# Side-chain swaps in a minibinder for a Spo0A-domain protein

The target was a Eubacteriales protein containing a sporulation initiation factor Spo0A C-terminal domain, and the sequence used may represent just one domain of it.

Target sequence: MISTDINYSPAAVRRLLLNLGATPRYIGFDYVIHAINLSMENSQYLLSVTKELYPDVAKKYHTTIYSVERDIRTVITAIWKRNPGLLSQIAGYPLEKKPTVGEFIAIMREYLLYHQETEHLQCPKESSFCSRNTARL

Starting minibinder, 89 residues: SIKIEDLKLVELSMYAKKDEDGSISLIGAYFIKLNGKTIGGVRLRVYSDNTLEFILMMFRPDIKISIEVVYEKIKEEIREYLKKLKELQ

The predicted pose of the binder on its target:
Amino acid sequence: MISTDINYSPAAVRRLLLNLGATPRYIGFDYVIHAINLSMENSQYLLSVTKELYPDVAKKYHTTIYSVERDIRTVITAIWKRNPGLLSQIAGYPLEKKPTVGEFIAIMREYLLYHQETEHLQCPKESSFCSRNTARL
Amino acid sequence: SIKIEDLKLVELSMYAKKDEDGSISLIGAYFIKLNGKTIGGVRLRVYSDNTLEFILMMFRPDIKISIEVVYEKIKEEIREYLKKLKELQ
């Protein structure tokens, strides 16, 4: 039941962006909605944003890859300026700087799919779980 | 105690990031499930030299699990991503 309580929908993407301070006045508003929807359907877009995601958005809107990236970046910048605290809350970790397009879309995807499941998690009191840990594979 | 085979990982995201030296790393996020319930989550980074970094780990307060079990489970899960990471360079 918990895994089905948060169902993705296109309307949910739009509402989330509006709450973050993005509006249809931005050219990139529809671009970023479509980019998020594509990544929800196929997560491999997040590995190939420039080579796969931007071209598919550009094709849909009859524009260029450069324009898609620029106009999405403008929306992200607006959100970062208006609601950086809310964006960090949605991300579930502190954002030290404005996210890249790929990171922003990953944040949106994660939140839209799973946000209720993180509400009861805590960093363990043991330092090994709360600090950076590295290992070679 | 909790064993590797009792865990299921749910991939939340995996995205490519260009590091300052021009190499590509992957940033991933997973839930950790036990018996169908989410007991924890991890955010990780895999560098171009196959170094694995846990950026953040979170668990329900009553869960006791060793970092070694988490590491081994993640290692199993990301094996194909290591091949993809090499291709992205």

The site combined a helical surface, mixing nonpolar residues such as L47 and Y114 with charged ones such as E52, R109, E110 and E117, and a stretch of loop and strand from L121 to L137. Structures and outcomes alike were computed, with nothing measured in a laboratory. Each trial made one or more swaps in the best binder so far, called the reference.

## Trial 1: F31S/R43V/D49S/I65L

F31S/R43V/D49S/I65L lowered predicted affinity. The swaps removed an aromatic ring from strand 2, a positive charge from strand 3 and a negative charge from a loop, and reshaped a nonpolar loop residue. Neither the starting design nor this variant could be placed reliably on the target, so contacts offered no explanation.

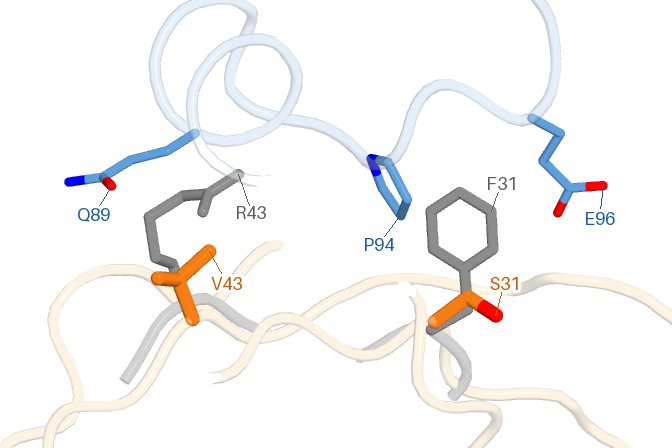
R43V/F31S near target Q89, P94 and E96, with the old binder laid onto the new pose; close-ups show old side chains gray, new ones orange and target residues blue. Only one of the repeated predictions is pictured each time, with dashes for its possible hydrogen bonds; the text goes by what most predictions agree on, which may be fewer bonds.

## Trial 2: F54G/K84A

F54G/K84A gave a poorer predicted binder. Strand 4 lost a ring and the helix lost a charge, while the docking remained uncertain. Glycine generally destabilizes strands, but its effect was not separated from that of the alanine.

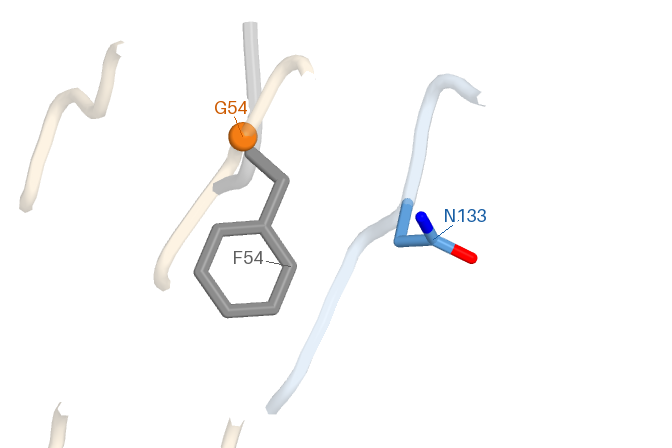
F54G near target N133, with the old binder laid onto the new pose.

## Trial 3: L12F

With L12F, the modelled interface deteriorated. Strand 1 kept a nonpolar side chain here, but a larger, more rigid one. Without a dependable placement, the loss could not be traced to any target residue.

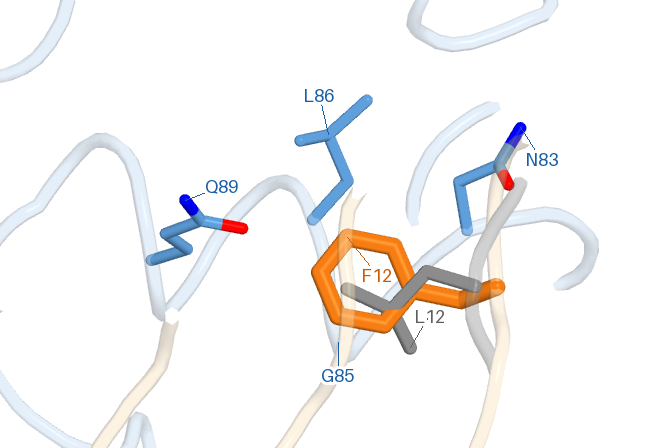
L12F beside target N83, G85, L86 and Q89, with the old binder superposed on the new pose.

## Trial 4: V46S

Predicted affinity was lower after V46S. Valine's branched side chain suits strands better than a small, polar serine, so strand 3 may have suffered, although no trustworthy contacts were available.

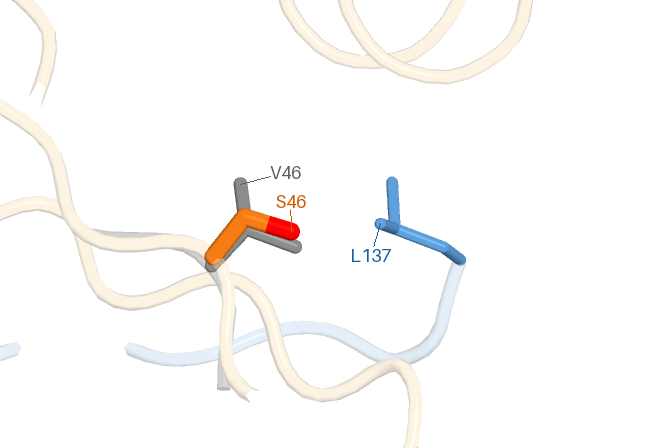
V46S near target L137, with the old binder overlaid on the new pose.

## Trial 5: L12F/Y47A/F54Y/M58F

The L12F/Y47A/F54Y/M58F variant was a poorer predicted binder. It added rings to strands 1 and 4, removed one from strand 3 and gave position 54 a hydroxyl. Redistributing the aromatic groups left the binding mode unresolved.

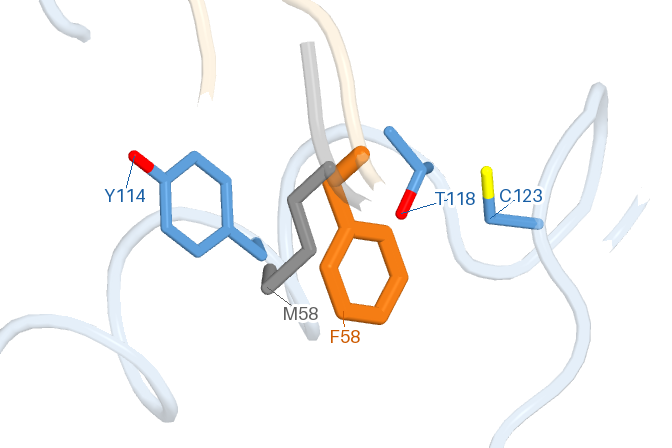
M58F near target Y114, T118 and C123, with the old binder laid onto the new pose.

## Trial 6: Y15W/K84W

Y15W/K84W lowered predicted affinity. Tryptophans in strand 1 and the helix offered broad surfaces for burial, yet the extra bulk brought no well-defined complex.

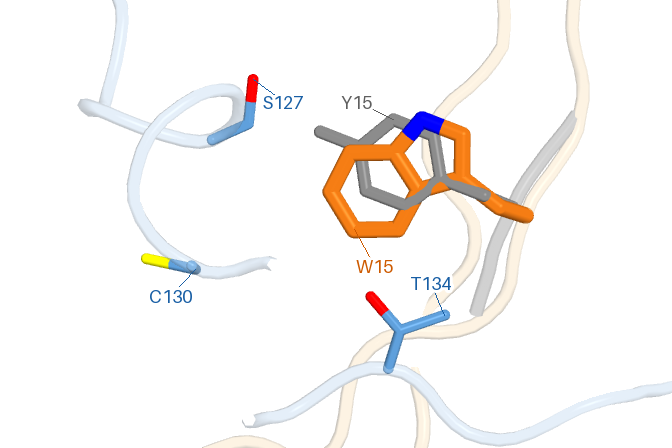
Y15W near target S127, C130 and T134, with the old binder superposed on the new pose.

## Trial 7: L26H/I67L

The modelled interface deteriorated with L26H/I67L. A polar ring replaced a nonpolar side chain in strand 2, and a helix side chain changed its branching. The binder's position stayed too doubtful to implicate either swap.

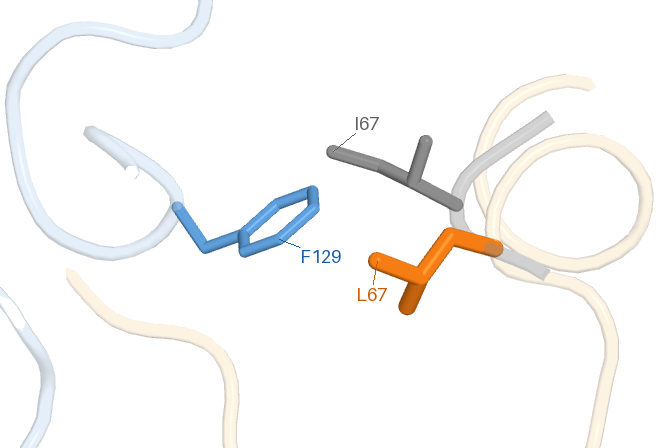
I67L near target F129, with the old binder overlaid on the new pose.

## Trial 8: E11Y/Y15N/M58K/I65M

E11Y/Y15N/M58K/I65M produced a poorer predicted binder. Strand 1 lost an acid and had its tyrosine relocated, strand 4 gained a positive charge, and a loop side chain became more flexible. No reliable contacts emerged to explain the result.

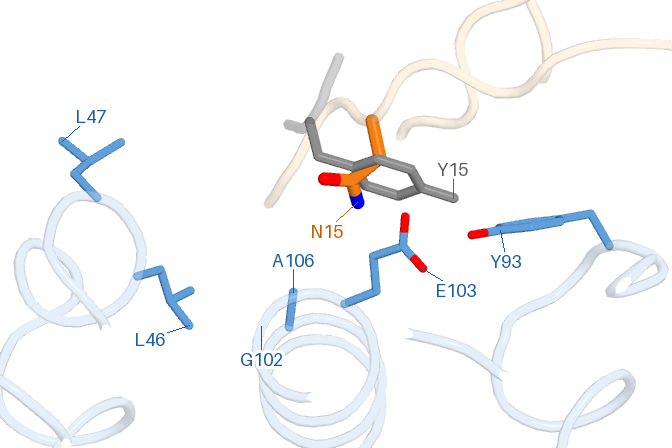
Y15N among target L46, L47, Y93, G102, E103 and A106.

## Trial 9: R43I

Predicted affinity was lower with R43I. Isoleucine favors strands but cannot form arginine's salt bridges, so the charge or reach at this strand 3 position may have mattered. The docking was still unsettled, and the starting design remained the reference.

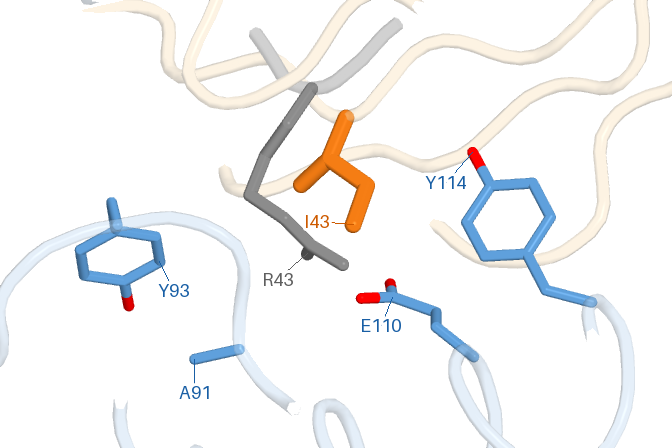
R43I near target A91, Y93, E110 and Y114.

## Trial 10: V10K

With V10K, predicted affinity was far higher, and the variant became the reference. The previously unplaced binder now adopted a well-defined pose, with K10 in strand 1 resting against target Y114. Lysine can lay its methylene chain along an aromatic ring while leaving its charge exposed, and that charge plausibly suited a target helix bearing E110 and E117.

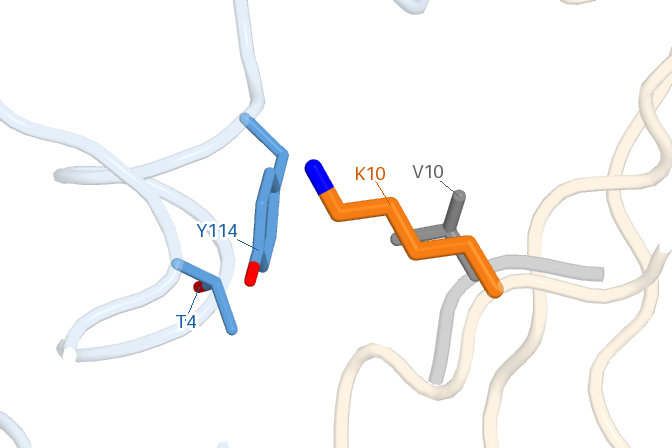
V10K beside target T4 and Y114.

## Trial 11: K10F

K10F made a far poorer predicted binder. The lysine's contact with target Y114 disappeared along with the defined pose. Since neither valine nor phenylalanine supported that pose, position 10 apparently needed charge or flexibility beyond simple nonpolar surface.

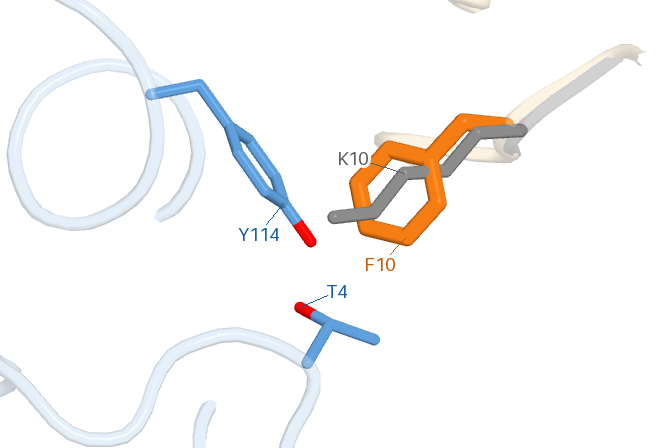
K10F near target T4 and Y114, with the variant laid onto the earlier pose.

## Trial 12: R43F/M57R/Y71H/L88A

The modelled interface deteriorated sharply with R43F/M57R/Y71H/L88A. In the reference, binder R43 lay against target Y93 and formed a salt bridge with E110. Binder M57 and Y71 met target F129 and A135 respectively, while L88 only grazed target L47. The variant had no reliable placement. Removing the ion pair or charging a nonpolar contact could each have contributed.

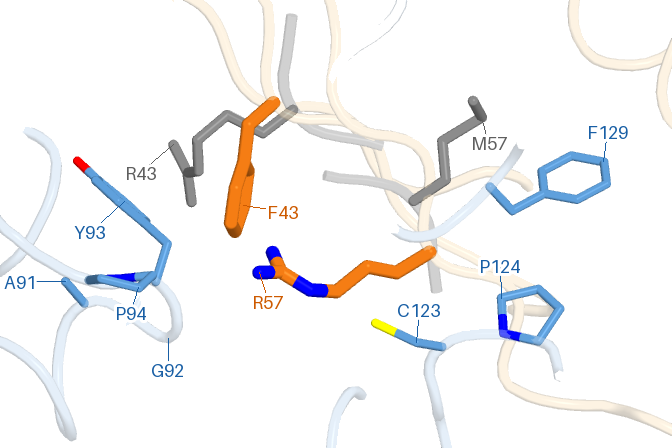
M57R/R43F near target Y93, C123, P124 and F129, with the variant superposed on the earlier pose.

## Trial 13: L12M/A29G/R43K/E53Q

L12M/A29G/R43K/E53Q left predicted affinity far lower. Binder L12 had touched target Y114 and made a backbone hydrogen bond to R109, whereas A29 had scarcely reached target E110. Binder R43 and E53 had formed salt bridges with target E110 and R132 respectively. Although conservative, the swaps together cost the defined pose, perhaps because lysine has less reach than arginine and glutamine lacks glutamate's charge.

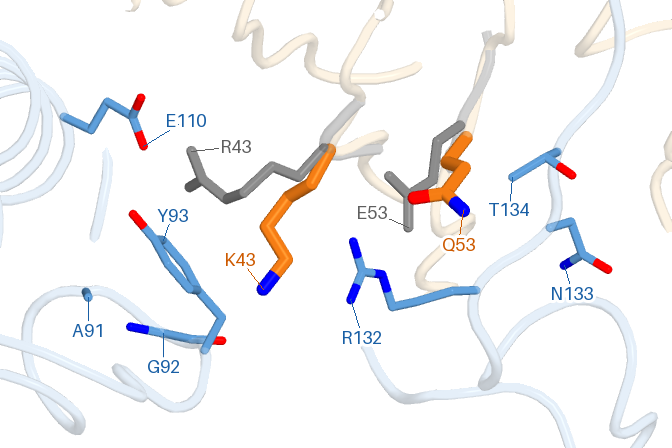
R43K/E53Q near target Y93, E110, R132 and T134, with the variant overlaid on the earlier pose.

## Trial 14: K10A/F59M/I67S/K84Y

K10A/F59M/I67S/K84Y yielded a far poorer predicted binder. Previously, binder loop residue F59 had nestled against target P124 and F129, while in the helix I67 met target F129 and N133 and K84 met target L47. Now the docking was uncertain. Losing K10 from target Y114 was a plausible cause given the earlier single swaps, but so was thinning the nonpolar cover around F129.

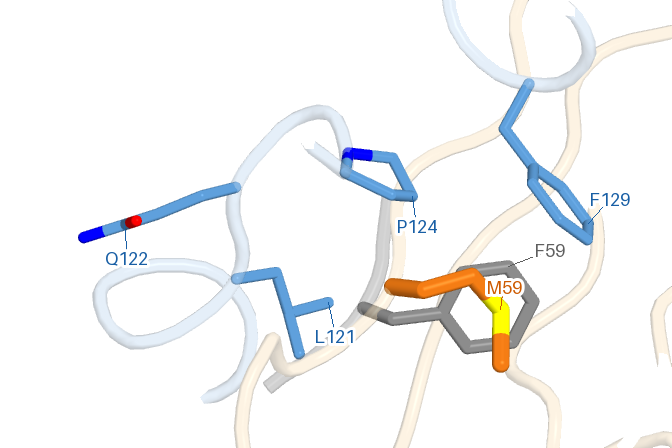
F59M near target L121, Q122, P124 and F129, with the variant laid onto the earlier pose.

## Trial 15: S13W/F31S/L56I/L82M

Predicted affinity was much lower after S13W/F31S/L56I/L82M. Binder S13 had hydrogen-bonded to target E110, and F31 had covered target Y114, E117 and T118. Binder L56 had brushed target G92 and Y93, and L82 had met target L137. No dependable pose remained. Tryptophan may have crowded a spot suited to a small hydroxyl, though that swap was not tested alone.

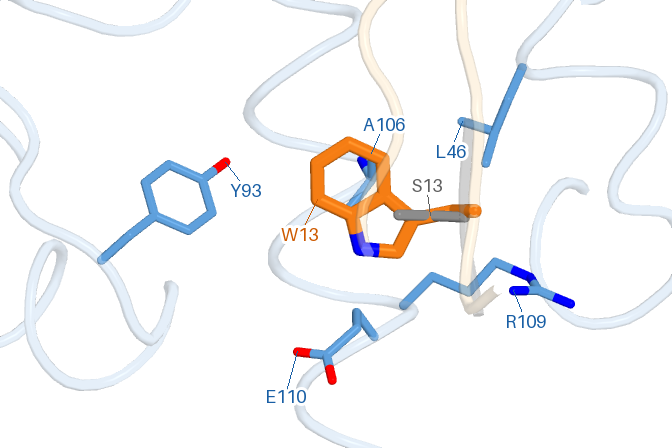
S13W among target L46, Y93, A106, R109 and E110.

## Trial 16: L12V/F31H/V46L/E53H

With L12V/F31H/V46L/E53H, the modelled interface deteriorated greatly. Binder L12 and F31, both previously against target Y114, became shorter and more polar respectively. Binder V46, marginally in contact with target L137, grew, and the acid that had paired with target R132 was removed. The variant's placement was unresolved, and any of these changes could have been responsible.

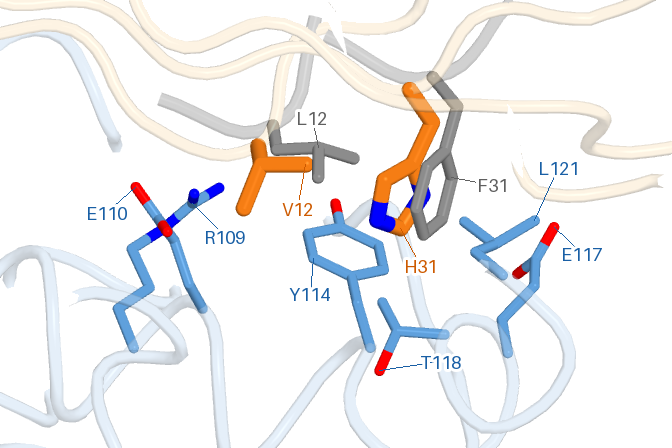
F31H/L12V near target R109, Y114, E117 and T118, with the variant superposed on the earlier pose.

## Trial 17: F31L/I55E/M58P/E80D

F31L/I55E/M58P/E80D gave a better predicted binder, which became the reference. In strand 4, I55 had hardly reached target R132, whereas E55 formed a salt bridge with it and also touched target C123. Position 58 moved from target L121 and Q122 to F129 and C130, a nonpolar patch suited to proline's ring. Binder L31 kept the contact with target Y114 but not those with E117 and T118. Helix position 80 had no consistent target partner before or after.

The pose also shifted. Binder E11 gained a hydrogen bond to target S43 and a salt bridge with R109, and L12 reached target E110. Meanwhile, binder K10 left target Y114, and K33 and T38 lost their polar links to target E117. The new charge pairing may have outweighed these losses, but no single swap could be credited.

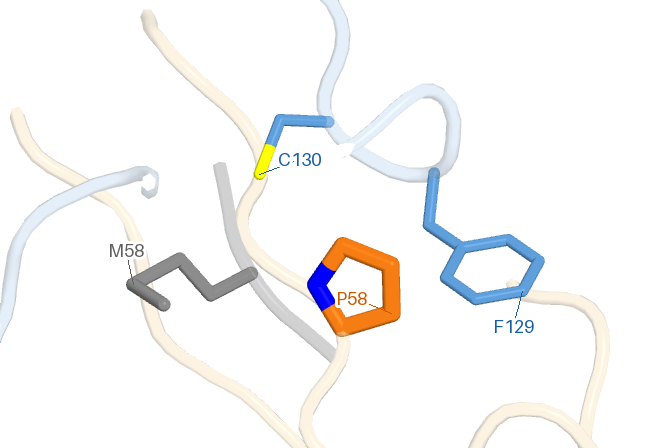
M58P beside target F129 and C130, with the old binder laid onto the new pose.

## Trial 18: T38V/G41K

The modelled interface improved with T38V/G41K, and both strand 3 swaps were carried forward. Binder G41 had only skimmed target L121, while K41 formed a salt bridge with target E110. Position 38 went from having no regular partner to lightly touching target E117 and L121.

Elsewhere, binder K10 and L31 gained contact with target E117, and K33 recovered its salt bridge to that residue, while R43 and M57 let go of target L121. Added positive charge facing the acidic helix was a likely benefit, although the valine's share was not isolated.

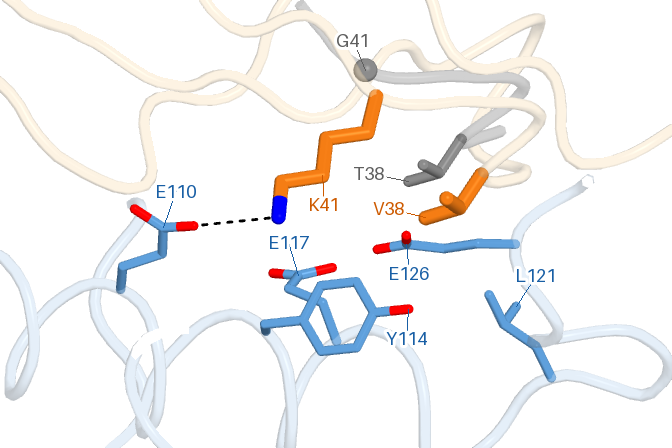
G41K/T38V near target E110, Y114, E117, L121 and E126.

## Trial 19: K84F

K84F lowered predicted affinity and was not kept. From the binder's helix, K84 had both leaned on target L47 and formed a salt bridge with E52. Phenylalanine touched target Q44, L47 and E52 but could not pair with the charge. Binder F59 gained contact with target P124, while L88 lost contact with target E52. The added packing apparently did not repay the lost ion pair.

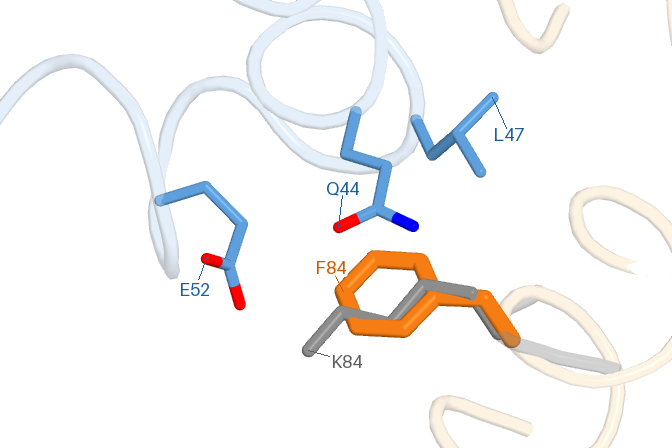
K84F beside target Q44, L47 and E52.

## The resulting design and what the target favored

The best design came from trial 18 and carried V10K/F31L/T38V/G41K/I55E/M58P/E80D. It was a far better predicted binder than the start, with a confidently modelled interface.

Final sequence: SIKIEDLKLKELSMYAKKDEDGSISLIGAYLIKLNGKVIGKVRLRVYSDNTLEFELMPFRPDIKISIEVVYEKIKEEIRDYLKKLKELQ

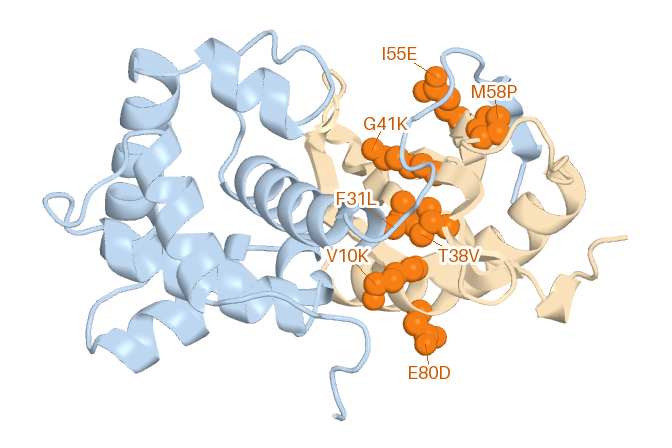
The whole final complex, with the target pale blue, the binder pale orange and side chains that differ from the start as orange spheres.

The predictions favored long, positive side chains facing the target's acids. Binder K10 and K33 paired with target E117, K41 and R43 with target E110, and K84 with target E52. Single swaps supported lysine at position 84 and, most strongly, at 10. Nearby, the model accommodated an acid at binder position 11 for target R109, a small hydroxyl at 13 for target E110, and leucines at 12 and 31 against target Y114. Binder Y15 and Y81 supplied aromatic surface around target L46 and L47.

Along the target's tail, binder N50, L52, F54, L56 and P58 made backbone hydrogen bonds with target L137, A135, N133, S131 and S127 respectively, with additional packing from binder I67 and Y71. In this final model, binder E55 lay against target C130, so its earlier salt bridge was a less secure guide.

Overall, the predictions favored preserving this backbone pairing and the complementary charges around the nonpolar contacts. They disfavored valine or phenylalanine at binder position 10 and phenylalanine at 84. More tentatively, because those swaps came in groups, they argued against bulk at 13, polar residues at 31, 57 or 67, and loss of the acid at 53.